Scientist: The target is a bacterial bAvd-like domain-containing protein: MKESPIFVKTFDLLKWVIGHTEKFPKTQRFFLAKRINDALFDFYELIGEAAKIKERQIVLLQQADVRLQRLKHYFRLALELRYVSFDQYTFLVKDAGEVGRLLGGWMKSLDNTRNHREGGSAGQR

The starting design is a 65-residue minibinder: SIKERAKRTYEFMKKRYSRSEIRRILRDLKDEIEVEKARGMDMEVLKRLKEYLESLAKEAGIKVD

In silico complex, binder last:
Amino acid sequence: MKESPIFVKTFDLLKWVIGHTEKFPKTQRFFLAKRINDALFDFYELIGEAAKIKERQIVLLQQADVRLQRLKHYFRLALELRYVSFDQYTFLVKDAGEVGRLLGGWMKSLDNTRNHREGGSAGQR
Amino acid sequence: SIKERAKRTYEFMKKRYSRSEIRRILRDLKDEIEVEKARGMDMEVLKRLKEYLESLAKEAGIKVD
Repeated sequence: MKESPIFVKTFDLLKWVIGHTEKFPKTQRFFLAKRINDALFDFYELIGEAAKIKERQIVLLQQADVRLQRLKHYFRLALELRYVSFDQYTFLVKDAGEVGRLLGGWMKSLDNTRNHREGGSAGQR
Repeated sequence: SIKERAKRTYEFMKKRYSRSEIRRILRDLKDEIEVEKARGMDMEVLKRLKEYLESLAKEAGIKVD
């Protein structure tokens, strides 16, 4: 259930982000815009892989979390360079925050599942 | 300019978001500033933008955490 909303919201965020980074100054577009777009594309791809590869889900989601943080850091740089406005930055922070909370819930659900399975060998809880 | 940017942003948020969403945005901004400050980044401009935005929200009766 939570995986489905995260994919929809991330795809919508991709559309929004690309629509803004394509408007960055031409000389900077291939530098900062690329870093921002790559972080979000990587995020989307990593959560897609996590949905398919059960054995690596937690590692892939942790890697996705790194990309989400990178997205936020570089978008803040775009704000400081005035490539985006403060209201555009708050929109990013809101949507990335929602995606991040969905990601956190997904990772937490895996911990709960692992704890149930590992009750006998890792130590009794 | 910072005050004017914050005012414009608050008007943008008011048109698009619920009061609870605005509170969440302000909380998310606070968290981002704290993370970057822990990394040693100078966050004074963003902090002031957030503070003015918070004051506008408070004037509208929105709780600020």

How does it sit?

Colleague: Its three helices rest against a mostly helical site. The binder's T9, L29, L46, L49 and L53 cover a patch formed by the target's F86, Y89, T90 and V93. Along the second helix, the binder's D28, E32 and E36 form salt bridges with the target's R101, K72 and R76, respectively. All structures and binding effects here are computed, and however plausible, none is measured.

Scientist: Take D28N. The binder's D28 lies against the target's V93 and pairs with R101. What does an amide do there?

Colleague: The swap is computed to be strongly unfavorable, and the variant has no reliable placement on the target. Asparagine keeps aspartate's size but lacks its charge, which suggests that the salt bridge matters.

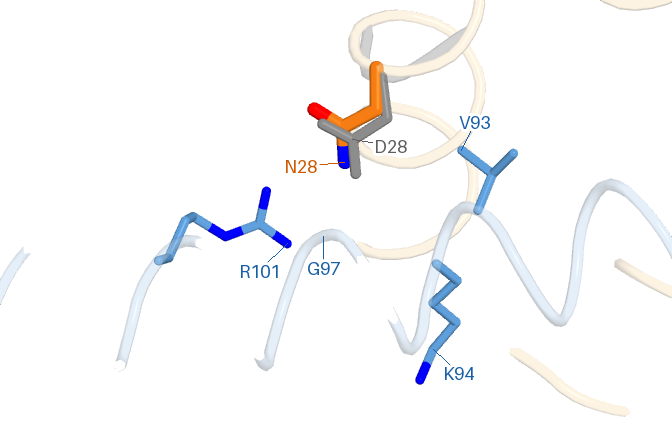
D28N on the earlier pose, with the old side chain gray, the new one orange, and target residues V93, K94, G97 and R101 blue. Each close-up shows one of several predicted models, with close polar atoms joined by dashes; the text goes by what most predictions agree on, which may be fewer bonds.

Scientist: What about F12G? That ring in the first helix touches the target's D87.

Colleague: This is computed to be favorable, so the working design now carries G12. Glycine makes no lasting contact, but the binder's R16 gains a salt bridge with D87. Removing the ring may let a better partner reach that carboxylate.

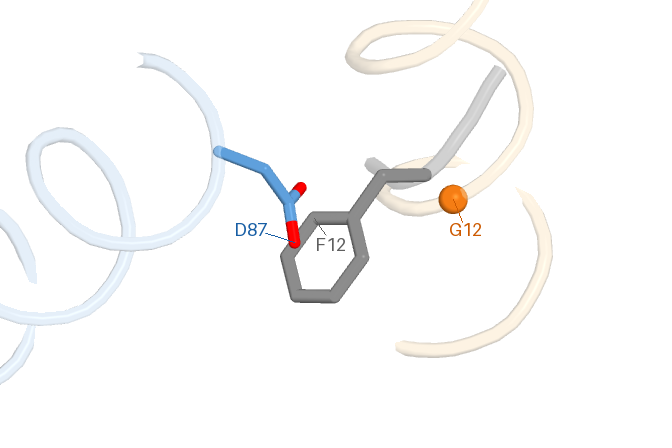
F12G beside the target's D87.

Scientist: Suppose we add R16K/E32Q/L53F. R16 pairs with the target's D87, E32 pairs with K72, and L53 rests on F86.

Colleague: Together they are computed to be very unfavorable, leaving the binding mode uncertain. Two salt bridges are altered and a hydrophobic contact becomes bulkier, so no single swap can be blamed.

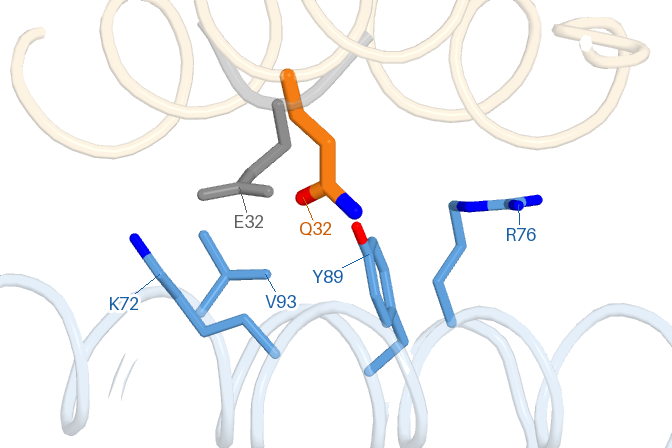
E32Q on the earlier pose, with target residues K72, R76, Y89 and V93.

Scientist: And Y17L? The tyrosine sits in a binder loop, against the target's K94.

Colleague: By a wide margin, it is computed to be unfavorable, and no dependable pose emerges. An aromatic face can support a lysine's long side chain, and leucine probably cannot offer the same surface.

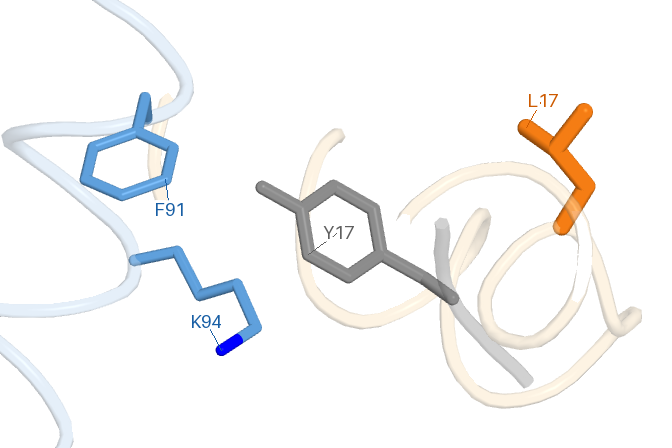
Y17L on the earlier pose, near the target's F91 and K94.

Scientist: How does D28G fare, given the aspartate's salt bridge to the target's R101?

Colleague: It is computed to be highly unfavorable, with no settled docking. Glycine can loosen a helix, but what it shares with asparagine is the missing negative charge, the simplest explanation for both results.

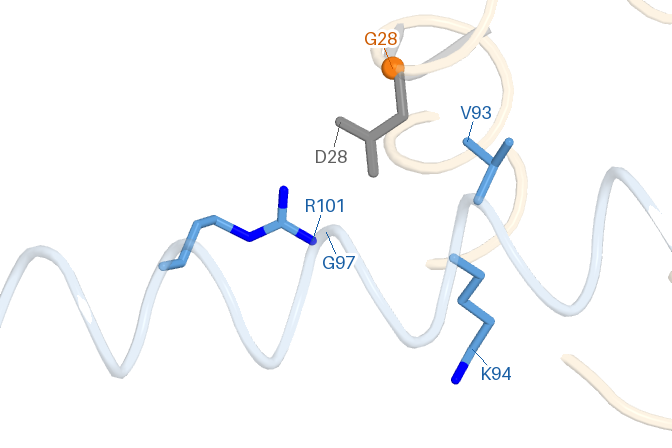
D28G on the earlier pose, with the target's V93, K94, G97 and R101.

Scientist: I25 lies in the second helix and leans on the target's K94. What happens with I25P?

Colleague: Proline there is computed to be sharply unfavorable, and the binder's position becomes unclear. Lacking a backbone NH, it probably distorts the helix that carries much of the interface.

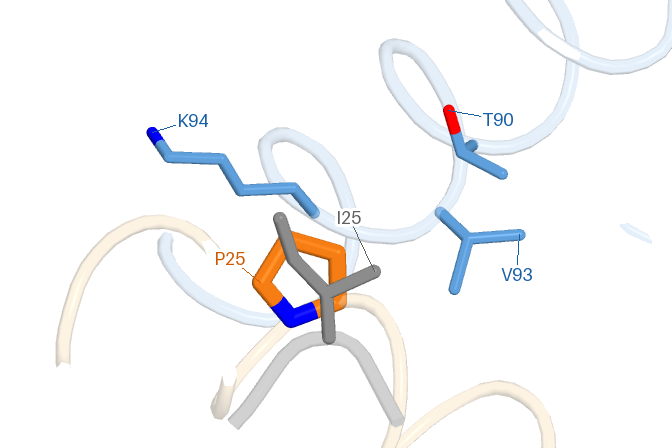
I25P on the earlier pose, facing the target's T90, V93 and K94.

Scientist: Consider R24K. The binder's arginine touches the target's R101, although both are positive.

Colleague: The change is computed to be unfavorable, and lysine keeps no regular contact with the target. Arginines can stack their flat guanidinium groups despite the repulsion. Lysine may keep the cost of the charge while losing that packing.

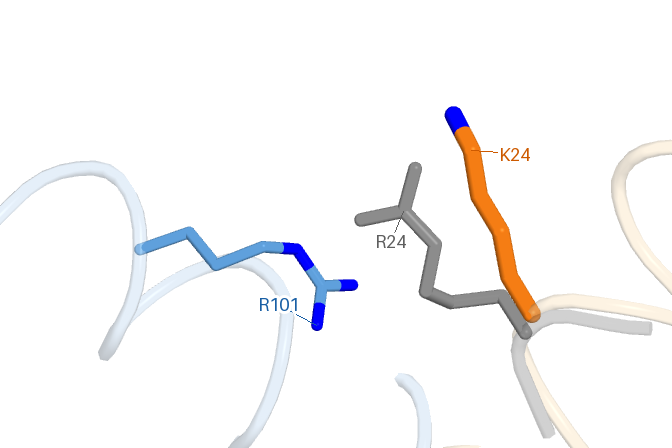
R24K next to the target's R101.

Scientist: What of E21R/I25L/L46H? E21 only grazes the target's K94, I25 rests against it, and L46 contacts F86 and Y89.

Colleague: That set is computed to be heavily unfavorable and yields no trustworthy complex. A positive charge near K94 could hurt, as could a reshaped side chain at 25 or a polar ring on the aromatic patch. This variant cannot separate them.

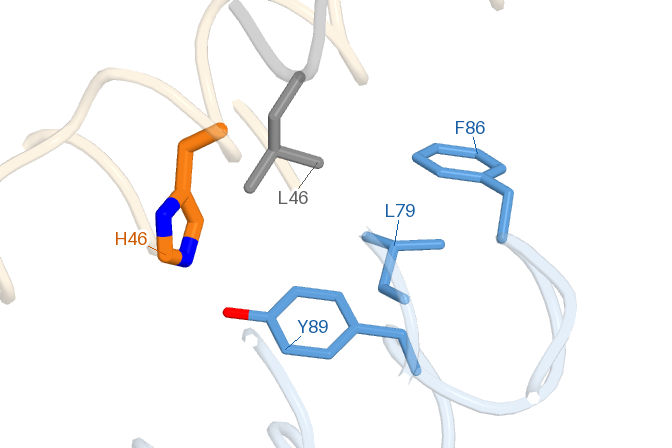
L46H among the target's L79, F86 and Y89.

Scientist: Then take L46A alone, trimming the third-helix leucine that meets the target's F86 and Y89.

Colleague: It is computed to be unfavorable, though less so than the triple swap. Alanine no longer holds a contact with the target, presumably because it is too short to reach those rings.

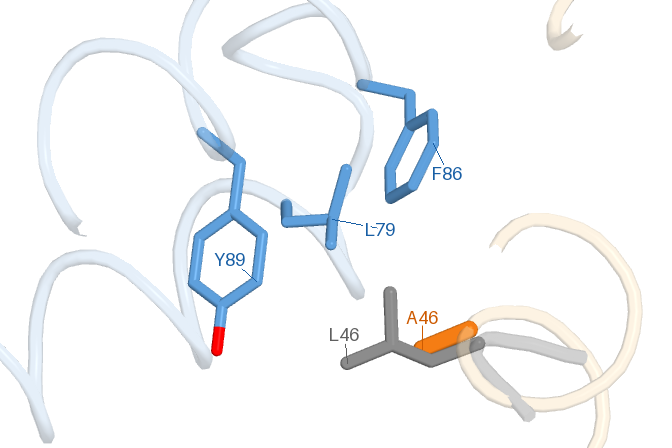
L46A with the target's L79, F86 and Y89.

Scientist: E36 lies against the target's H73 and R76, hydrogen-bonding to the first and forming a salt bridge with the second. What does E36D do?

Colleague: It is computed to be strongly favorable and joins G12 in the working design. Aspartate keeps the R76 salt bridge but gives up H73. Elsewhere, the binder's M43 leaves R76 and L46 leaves F86. Those losses don't explain the gain, though a shorter, less flexible side chain might hold the charge pair more economically.

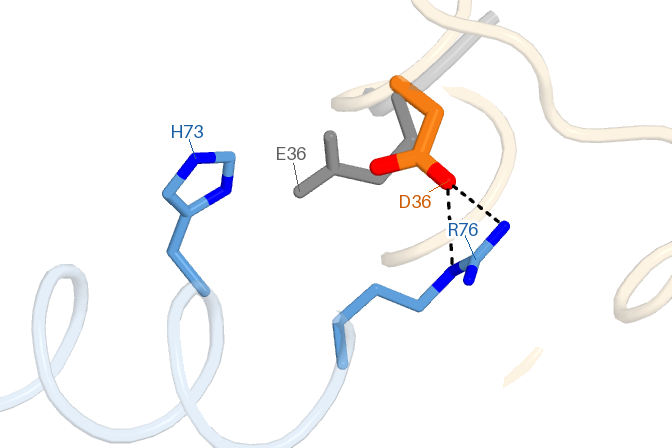
E36D near the target's H73 and R76.

Scientist: How about G12F/E32Q/Y52F? G12 and Y52 have no consistent target contact, while E32 pairs with K72 and touches V93.

Colleague: The combination is computed to be favorable, and the working design takes all three, which restores F12. The pose shifts. The binder's F12, T9 and M13 now meet the target's F91, Q32 lies on Y89 and V93, and F52 rests on F86 and D87. D36 gains a hydrogen bond to Y89. The K72 salt bridge is gone, the binder's R5 leaves R82, and T9 loses both F86 and its hydrogen bond to the D87 backbone.

Better coverage of the target's aromatic residues may outweigh those losses, but no one swap earns the credit. E32Q also appeared in an unfavorable set, and removing F12 helped earlier, so context seems to matter.

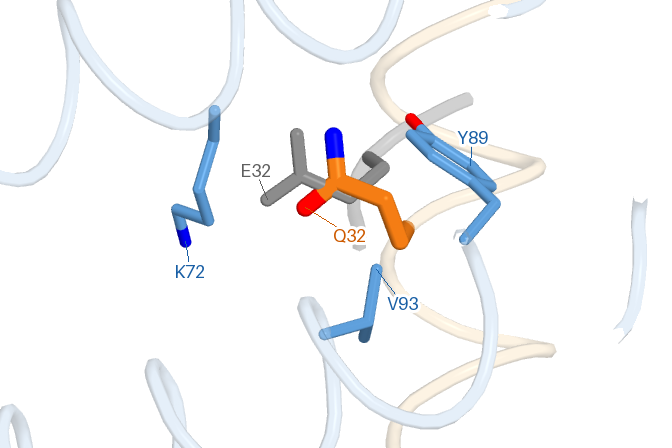
E32Q with the target's K72, Y89 and V93.

Scientist: From there, what about M13N/L29I/L49F? M13 touches the target's F91, L29 sits on Y89 and T90, and L49 on F86 and Y89.

Colleague: These are computed to be severely unfavorable, with no convincing arrangement of the two chains. Three hydrophobic contacts change at once, in polarity, branching and bulk, and any of them could be responsible.

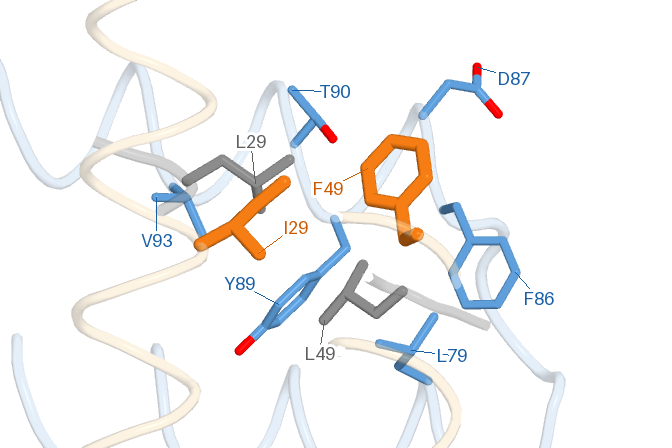
L49F and L29I on the earlier pose, with the target's L79, F86, D87, Y89, T90 and V93.

Scientist: And L29I by itself, where leucine meets the target's Y89 and T90?

Colleague: Even alone, it is computed to be very unfavorable. Isoleucine retains T90 but loses Y89. It branches closer to the backbone, which probably changes the fit against the ring. This could account for the preceding result without showing that the other two swaps are harmless.

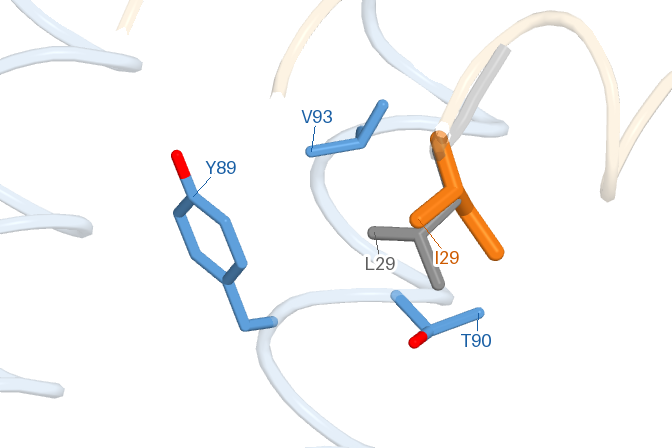
L29I opposite the target's Y89, T90 and V93.

Scientist: Q32 also lies against the target's Y89, along with V93. What does Q32Y give?

Colleague: A tyrosine is computed to be deeply unfavorable, and the pose becomes doubtful. Glutamate and glutamine, both slender and flexible, have fitted here, so a rigid ring may crowd the site.

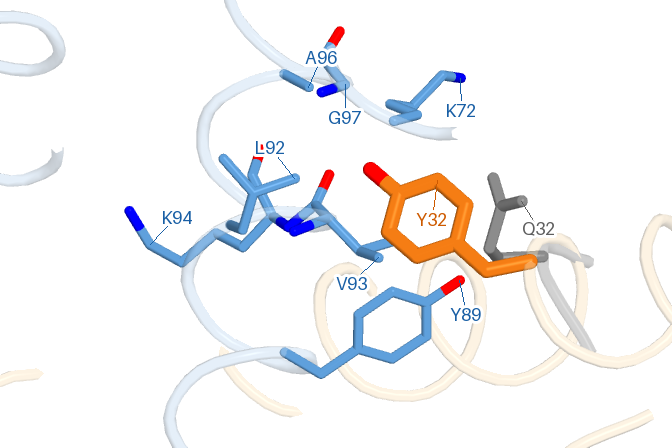
Q32Y on the earlier pose, with target residues including K72, Y89 and V93.

Scientist: Consider V35Y/M41I/R48E. V35 has no persistent target contact, and M41, in a loop, touches the target's R76 and E80. R48 rests on F86, near the like-charged R82.

Colleague: The variant is computed to be markedly unfavorable. Y35 reaches the target's Q69, I41 contacts H73 instead of R76 and E80, and E48 loses touch with the target. The binder's R39 also loses its backbone hydrogen bond to R76. The new contacts apparently don't repay the lost ones, and removing a like-charge pair doesn't rescue the set. Individual effects remain unresolved.

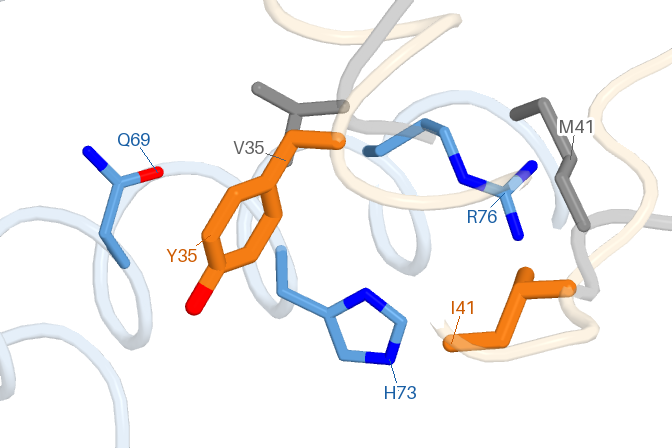
M41I and V35Y, with the old binder laid onto the new pose, near the target's Q69, H73 and R76.

Scientist: What if that leucine on the target's Y89 and T90 becomes methionine, L29M?

Colleague: Again by a large margin, the swap is computed to be unfavorable, and it leaves no credible pose. Methionine and isoleucine are both hydrophobic and close to leucine in size, so the position seems to depend on leucine's particular shape.

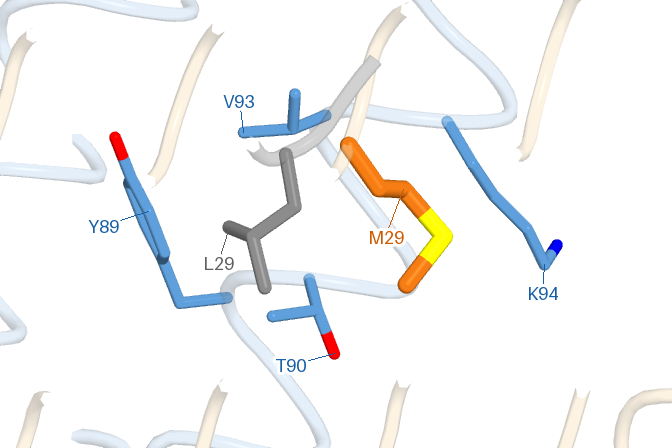
L29M on the earlier pose, with the target's Y89, T90, V93 and K94.

Scientist: And R39Q? R39 hydrogen-bonds to the target's H73 and has a backbone hydrogen bond with R76.

Colleague: That is computed to be roughly neutral, so the working design keeps R39. Glutamine preserves the bond to H73 but not the one to R76. A polar partner for the histidine may be enough, with no positive charge needed.

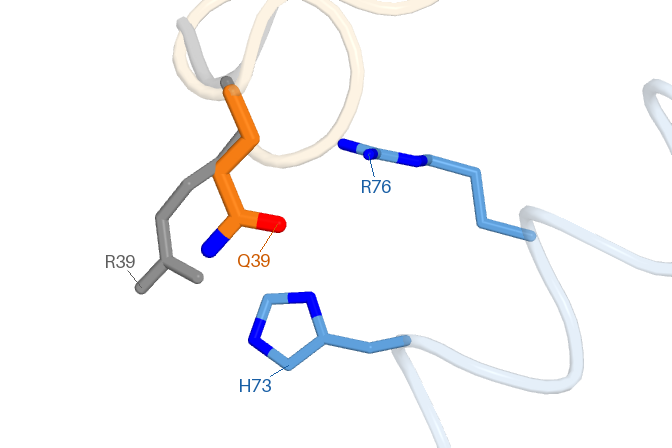
R39Q beside the target's H73 and R76.

Scientist: Which design comes out best overall?

Colleague: The one that differs from the start by E32Q/E36D/Y52F. Its predicted binding is far better than the starting design's, and its interface is modelled with confidence. Its sequence is: SIKERAKRTYEFMKKRYSRSEIRRILRDLKDQIEVDKARGMDMEVLKRLKEFLESLAKEAGIKVD

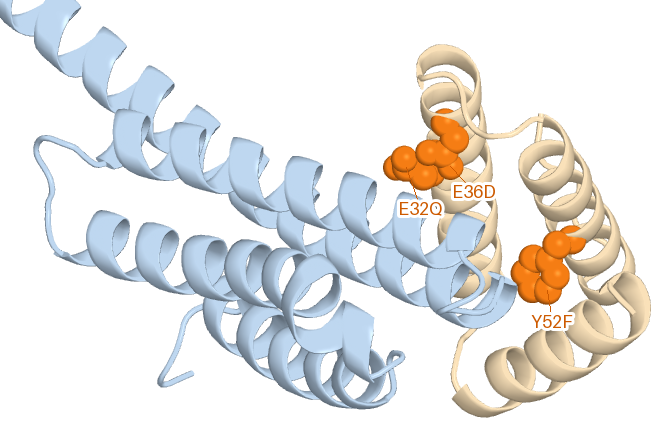
The final complex, with the target pale blue, the binder pale orange, and side chains that differ from the start as orange spheres.

Scientist: What does this target want from a binder?

Colleague: The predictions favor a closely fitted hydrophobic center with acidic residues on either side. On the binder, that means aspartate at 28 for the target's R101, aspartate at 36 near R76 and Y89, and leucine at 29 on Y89 and T90. They also favor Y17 against the target's K94, R24 beside R101, and a slender side chain such as glutamine at 32.

In the final pose, the binder's F12 and M13 cover the target's F91, while L49 and F52 cover F86, though those contributions were never isolated. Leucine outperformed alanine at 46 in the earlier pose, and 39 accepts arginine or glutamine.

The changes to avoid, by these predictions, are removing the charge at 28, putting proline at 25, adding a bulky ring at 32, and treating similar side chains as interchangeable at 24 or 29.